Substitutions in a minibinder against a putative Giardia glutamine amidotransferase

The surface covered by the binder was a patch of loops and adjoining helix, where glycine, proline, methionine and aromatic residues lay among charged side chains. It belonged to a putative glutamine amidotransferase type 1 domain protein from Giardia, and the binder was a helical chain of 66 residues.

Target sequence: MPSALVCVVEGFEPIECVTVVDVLRRGGVSVTLAGTEKVQKGAHGVTVHTDALVSEISNTLYDAIVLPGGPGWKEMQTNGVIKALTENHSRHGKWVMAICAAPSASLASWGLLKDKRATCYPAMKDGLVANGAQFVDEPVVVDGKFLTSQGPATALLFAVKALELLVTPEKHAEVTKGMLLHLIDK

Starting binder sequence: QKLSPEEIDKEDEQATAFFGVNQYFDPEDRKQIKKDLKKIRDKYPDDRLGRMIARMDYLYEMQAKR

Modelled complex:
């Protein structure tokens, strides 16, 4: 059974977080939602109950680590536990997935996207470029073991691509059909 | 590579949307934010990374004051 770690901090983007947790769990992925608090405040007045603290799973390896963005991006950028988890996942050839602010403010700033094609919230693209990535203005970008996306409106496409990378084509088709993806993905 | 004035204006618009400036700040504060963002653009005319960092840090601090 594939596993994923979704990390959140105060000010996380609820659309990006909840969508990826929801979609991956529909596909039978064992998702751990981990935060800096057990009850994690996000942007726009949305609060979620986490499964674990990032400190409690700091030595655990998943098939994927997933970093949502949000206006709280600085809290993630400066979190040493999440940085070390992300570096360790990359070092062991696991999927590293990020959306919105996180590809620039976290992955690129931590040196993980050197010579990679990646995307992010467009207002932060200079952070990608300054850290050696090629900014690609597409909703979803895969290069090597990195999956990146641009923001809340692309979160469903990000999550569906994450699912495609972690489960069988048959499971992916079952989930996306059940989610009615065909009604918006023309 | 230098951005045109129009591209710089687009960057400010994207950043203010990212932080919900139009949704969470009253008109007086929005006017002040626009002025402060212009000061940042004027301070970093050719330093794209410095401009981005300054803009995002400023808006982060403004949201924290609410």
């Amino acid at each position: 059974m594939p596993s994923a770690l979704v990390c959140v901090v105060e000010g996380f983007e609820p659309i990006e977080c909840v969508t990826v947790v929801d979609v991956l769990r529909r596909g039978g992925v064992s998702v751990t939602l981990a935060g800096t608090e057990k009850v994690q405040k996000g942007a726009h007045g949305v609060t979620v109950h986490t499964d674990a603290l990032v400190s409690e799973i700091s030595n655990t390896l998943y098939d994927a680590i997933v970093l949502p963005g949000g206006p709280g991006w600085k809290e993630m950028q400066t979190n040493g536990v999440i940085k070390a988890l992300t570096e360790n996942h990359s070092r062991h050839g696991k999927w590293v997935m990020a959306i919105c602010a996180a590809p620039s403010a976290s992955l690129a700033s931590w040196g993980l996207l050197k010579d990679k094609r990646a995307t992010c919230y467009p207002a932060m693209k200079d952070g990608l470029v300054a850290n050696g990535a090629q900014f690609v203005d597409e909703p979803v970008v895969v290069d090597g073991k990195f999956l990146t996306s641009q923001g809340p409106a692309t979160a469903l496409l990000f999550a569906v691509k994450a699912l495609e990378l972690l489960v069988t084509p048959e499971k992916h088709a079952e989930v996306t059909k059940g989610m009615l993806l065909h009604l918006i993905d023309k | 590579q230098k951005l045109s004035p129009e591209e710089i204006d687009k960057e400010d618009e994207q950043a203010t949307a990212f932080f919900g400036v139009n949704q969470y700040f009253d008109p007086e504060d929005r006017k002040q934010i626009k002025k402060d963002l212009k000061k940042i653009r004027d301070k970093y005319p050719d330093d794209r990374l410095g401009r981005m960092i300054a803009r995002m840090d400023y808006l982060y601090e403004m949201q924290a004051k609410r």

The binder's first and third helices faced the target stretches from Gly70 to Glu75 and from Tyr121 to Ala130, while a binder loop reached target His44. All structures and outcomes here were computed predictions, and none was tested by experiment. Each candidate was made from, and compared with, the best design up to that point, called the parent sequence.

1. F19W enlarged a first-helix phenylalanine that rested against target Pro71. The substitution rendered the binder far less sticky toward the target in the prediction. No reliable bound arrangement emerged, so the new contacts could not be read. The larger indole ring may not have fitted beside the proline.

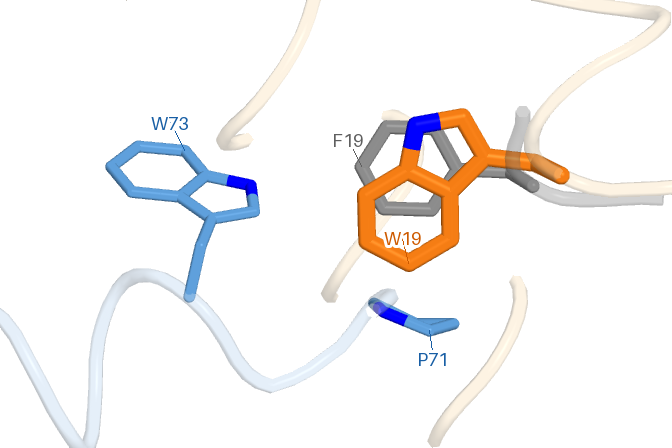
F19W is shown beside target Pro71 and Trp73, with the old side chain gray, the new one orange and target residues blue. In every panel, a dashed line is a polar contact in that particular model; the text goes by what most predictions agree on, which may be fewer bonds.

2. F18N put a small amide in place of a first-helix ring that lay among target Gly70, Pro71, Trp73, Cys100, Ala101 and Tyr121. Here is what it did: it sharply lowered predicted affinity. The binder could no longer be placed with confidence, probably because asparagine left a largely nonpolar pocket unfilled.

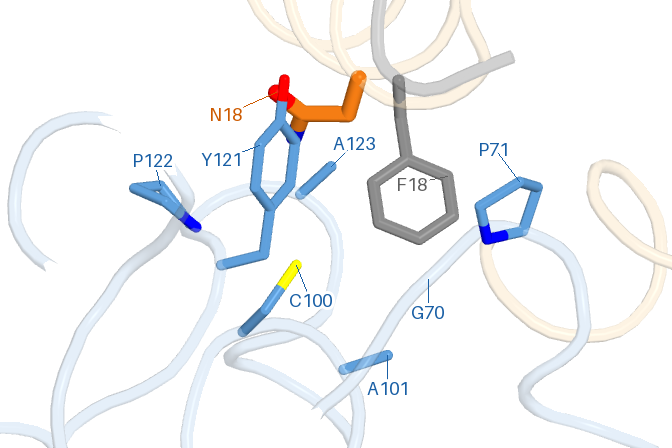
F18N, laid onto the parent's pose, is shown among target Gly70, Pro71, Cys100, Ala101 and Tyr121.

3. Q63W replaced a third-helix glutamine that only grazed target Pro71. Set against the parent sequence, the variant's predicted affinity came out ahead. Trp63 lay against target Gly11, Pro71 and Gly72. Glycines leave the backbone exposed, and a broad, flat ring probably suited that surface. Q63W was carried forward.

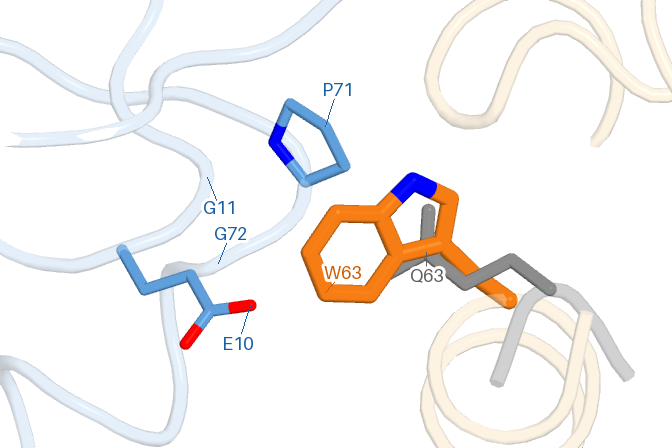
Q63W is shown with target Glu10, Gly11, Pro71 and Gly72.

4. W63R exchanged the new tryptophan, which covered target Gly11, Pro71 and Gly72, for arginine. This left the modelled binder less sticky. Arg63 kept Pro71 but lost the glycines, suggesting that a flexible, charged chain covered those loops less well than a rigid ring.

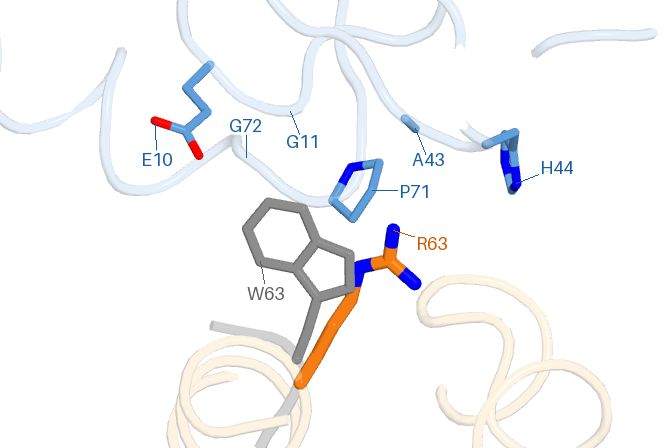
W63R is shown near target Glu10, Gly11, His44, Pro71 and Gly72.

5. F18Y added a hydroxyl to the ring enclosed by target Gly70, Pro71, Trp73, Cys100, Ala101 and Tyr121. Its effect was to lower computed affinity. Tyr18 formed a hydrogen bond to the Gly70 backbone and kept most of the packing, but lost Trp73. The new bond apparently did not repay the cost of burying a polar group or shifting the ring.

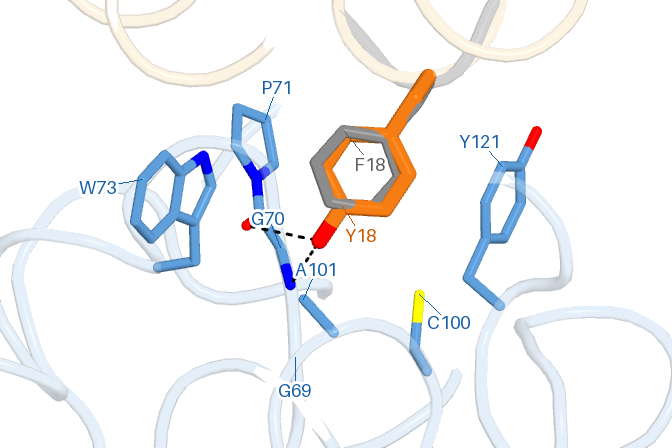
F18Y is shown among target Gly70, Pro71, Trp73, Cys100 and Tyr121.

6. W63Y placed a smaller aromatic residue where tryptophan spanned target Gly11, Pro71 and Gly72. In predicted affinity, this candidate came out behind the parent sequence. Like arginine, Tyr63 retained only the packing on Pro71, so aromatic character alone seemed insufficient.

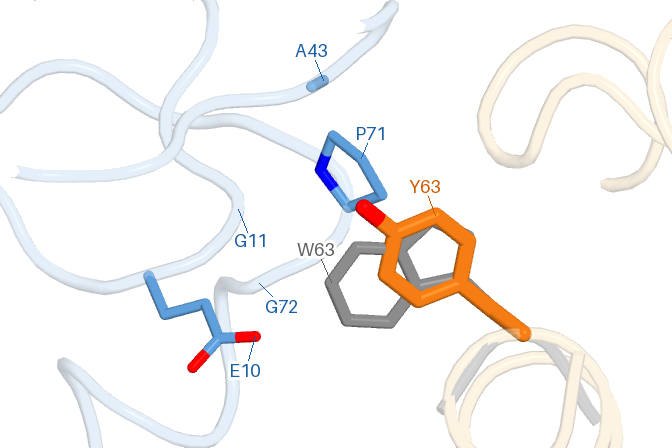
W63Y is shown with target Glu10, Gly11, Ala43, Pro71 and Gly72.

7. F18W enlarged the ring seated between the target's Gly70 loop, Cys100 and Tyr121. It made the binder much less sticky in the prediction, and no dependable complex was obtained. Together with the tyrosine result, this suggested a pocket with little room beyond what phenylalanine needed.

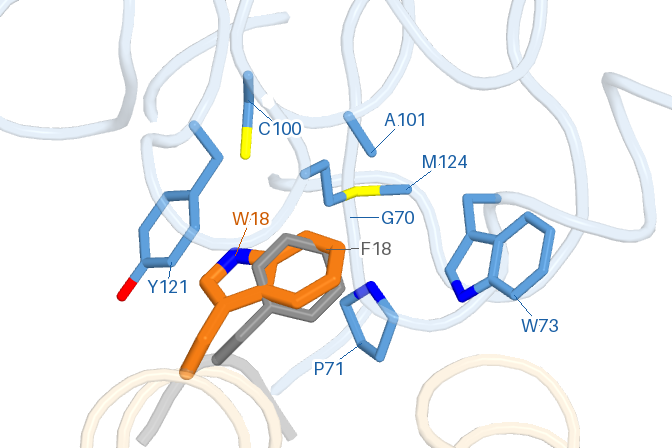
F18W is shown among target Pro71, Trp73, Cys100, Tyr121 and Met124.

8. M56A shortened a third-helix methionine that lay against target Trp73 and Met124. The consequence was a steep fall in predicted affinity. The binder's position became uncertain, plausibly because a methyl group could not reach those hydrophobic side chains and left a gap in the interface.

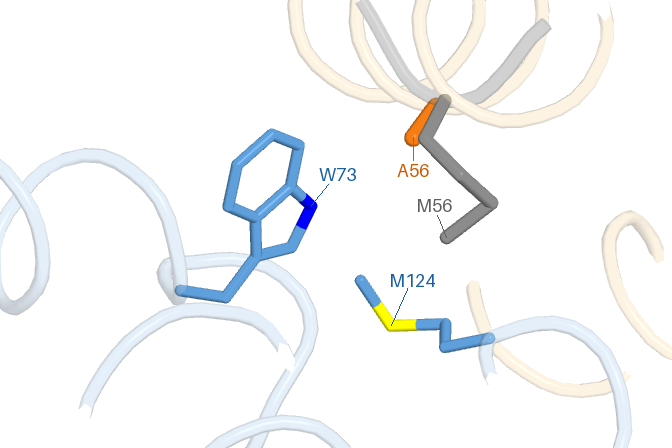
M56A is shown beside target Trp73 and Met124.

9. W63F substituted a plain phenyl ring for the indole over target Gly11, Pro71 and Gly72. The variant's expected affinity trailed that of the parent sequence. Phe63 touched Pro71 without the glycines, and binder Met52 also lost its packing against target Asp126 and Gly127. The breadth of tryptophan again seemed to matter, and Trp63 stayed.

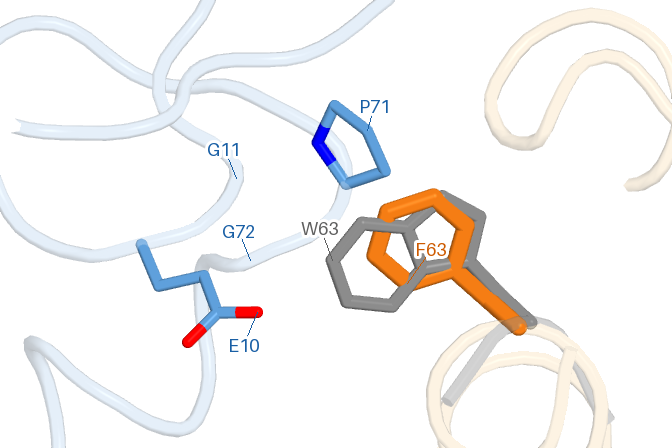
W63F is shown with target Glu10, Gly11, Pro71 and Gly72.

10. F18T put a short, branched residue where phenylalanine met target Pro71, Trp73, Tyr121 and their neighbors. It rendered the modelled binder far less sticky, with no trustworthy placement on the target. Threonine, like asparagine, was probably too small and polar to fill the pocket, and it is also less suited to a helix.

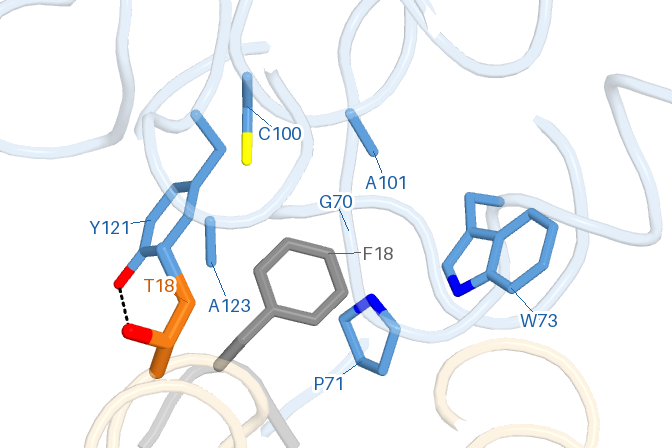
F18T is shown among target Gly70, Pro71, Trp73, Cys100 and Tyr121.

11. M56Y introduced a ring where methionine contacted target Trp73 and Met124. Here is what followed: predicted affinity fell. Tyr56 kept the same partners, but binder Gln14 traded its hydrogen bond to the target Ala123 backbone for simple packing, and binder Met52 lost target Gly127. The rigid ring may have filled the space that alanine could not, while nudging nearby contacts out of place.

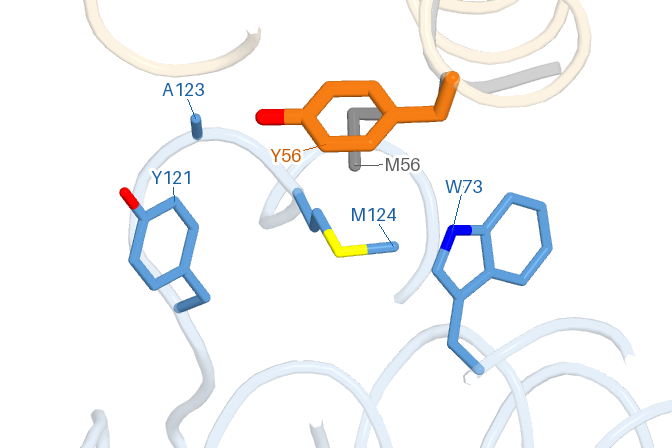
M56Y is shown with target Trp73, Tyr121, Ala123 and Met124.

12. L49D placed an acid at a third-helix position where leucine leaned on target Ala130. Against the parent sequence, its computed affinity came out far behind. No convincing bound structure remained to inspect. A carboxylate would have been a poor partner for alanine, and nearby target Asp126 may have repelled it.

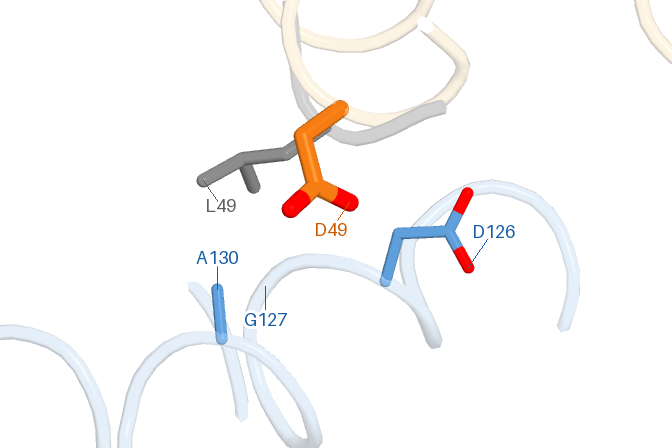
L49D is shown near target Asp126, Gly127 and Ala130.

13. D57Y replaced the third-helix aspartate that formed a salt bridge with target Lys74. The binder was predicted to become less sticky. Tyr57 packed against the lysine, and binder Glu61 took over the salt bridge, but this arrangement apparently did not make up for the original charge pair.

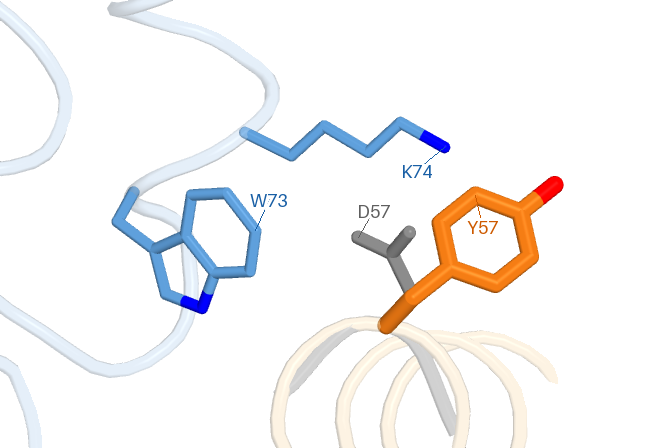
D57Y is shown beside target Trp73 and Lys74.

14. A64K lengthened a residue near the end of the third helix that had no consistent contact with the target. What it did was raise predicted affinity by a large margin. Lys64 formed a salt bridge with target Glu75, and binder Gln14 gained packing against target Tyr121 and Ala123. The long, positive side chain probably helped by reaching an acid that alanine could not. A64K joined Q63W in the parent sequence.

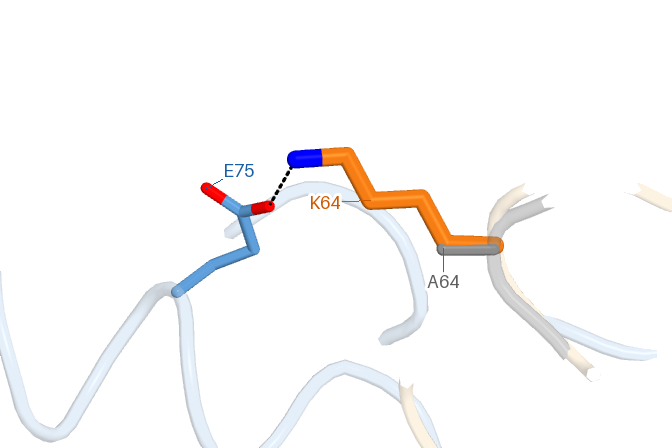
A64K is shown with target Glu75.

15. F18Y was tried on the parent carrying Lys64, where phenylalanine still touched target Gly70, Pro71, Trp73, Cys100, Ala101 and Tyr121. Its modelled affinity came out below that parent's. Tyr18 again gained a hydrogen bond to the Gly70 backbone and lost Trp73, and binder Gln14 lost its packing on target Ala123. The pocket's apparent preference for phenylalanine thus held in both backgrounds.

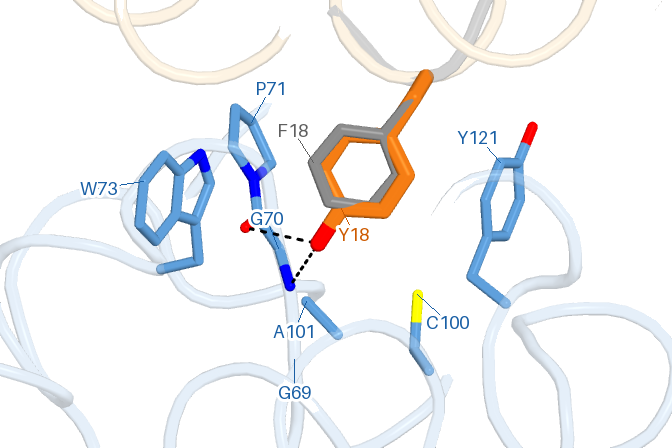
F18Y is shown with target Gly70, Pro71, Trp73, Ala101 and Tyr121.

16. M62F changed a third-helix methionine that made no lasting contact with the target. It left the binder less sticky in the prediction. Phe62 made no lasting contact either, so the interface contacts did not explain the result.

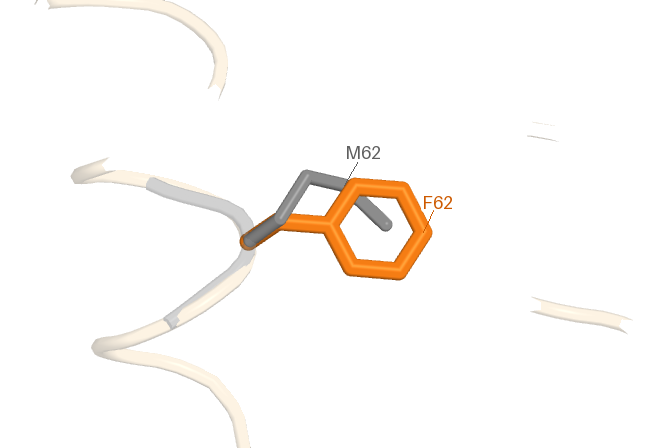
M62F is shown with no target residue close enough to draw.

17. A15L enlarged a first-helix alanine that just brushed target Ala123. Its effect was to raise predicted affinity. Leu15 packed against target Ala123 and Met124, probably filling spare nonpolar space. Binder Glu11 gained contact with Ala123, and binder Phe18 exchanged target Trp73 for Met124. At target His44, binder Gln23 gained a hydrogen bond, while binder Tyr24 lost its earlier hydrogen bond and packing, though it ended with a bond to that residue's backbone. A15L was kept.

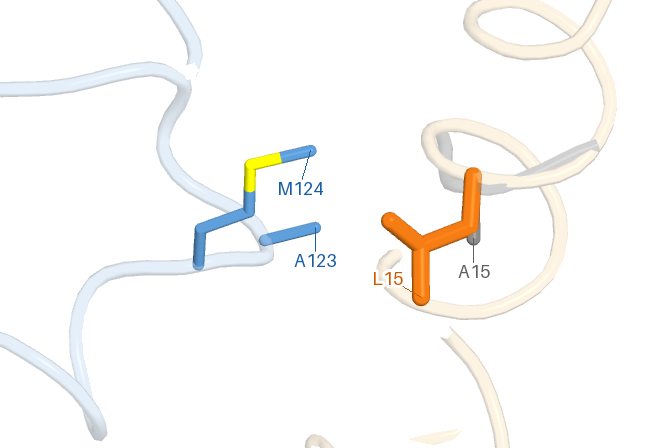
A15L is shown beside target Ala123 and Met124.

The best design overall was A15L/Q63W/A64K. Its predicted binding was far better than that of the starting sequence, and its interface was modelled with confidence.

Final binder sequence: QKLSPEEIDKEDEQLTAFFGVNQYFDPEDRKQIKKDLKKIRDKYPDDRLGRMIARMDYLYEMWKKR

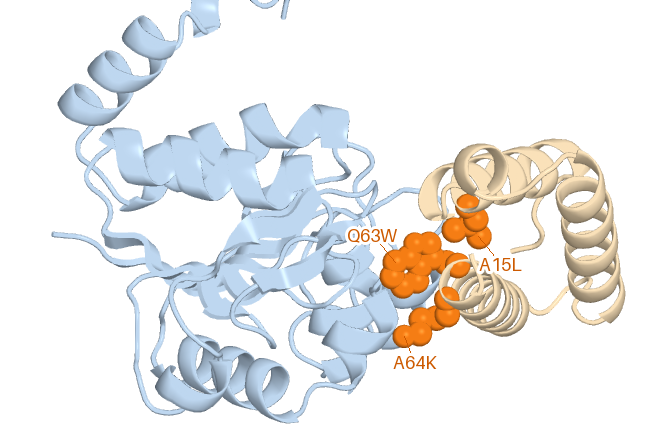
The final complex is shown with the target pale blue, the binder pale orange and the side chains of A15L/Q63W/A64K as orange spheres.

Against this target, the predictions favored a closely fitted hydrophobic center. Binder position 18 called for phenylalanine in the pocket around target Pro71, Cys100 and Tyr121, since smaller polar residues and larger rings all fared worse. Around it, the preferred binder residues were Phe19 on target Pro71, Leu15 on Ala123 and Met124, a flexible Met56 on Trp73 and Met124, and Leu49 on Ala130. Position 63 did best with tryptophan, the only residue tried there that covered target Gly11 and Gly72 as well as Pro71.

Beside that center, the predictions favored complementary charges, with binder Asp57 facing target Lys74 and binder Lys64 facing target Glu75. The best design also kept the hydrogen bonds from binder Gln14 to target Tyr121 and Ala123, although that position was never varied. Changes to avoid were extra bulk at 18 or 19, alanine or tyrosine at 56, an acid at 49, tyrosine at 57 and, for unclear reasons, phenylalanine at 62. Every predicted gain came from giving a position with little or no target contact a side chain that could reach, and chemically match, the surface opposite it.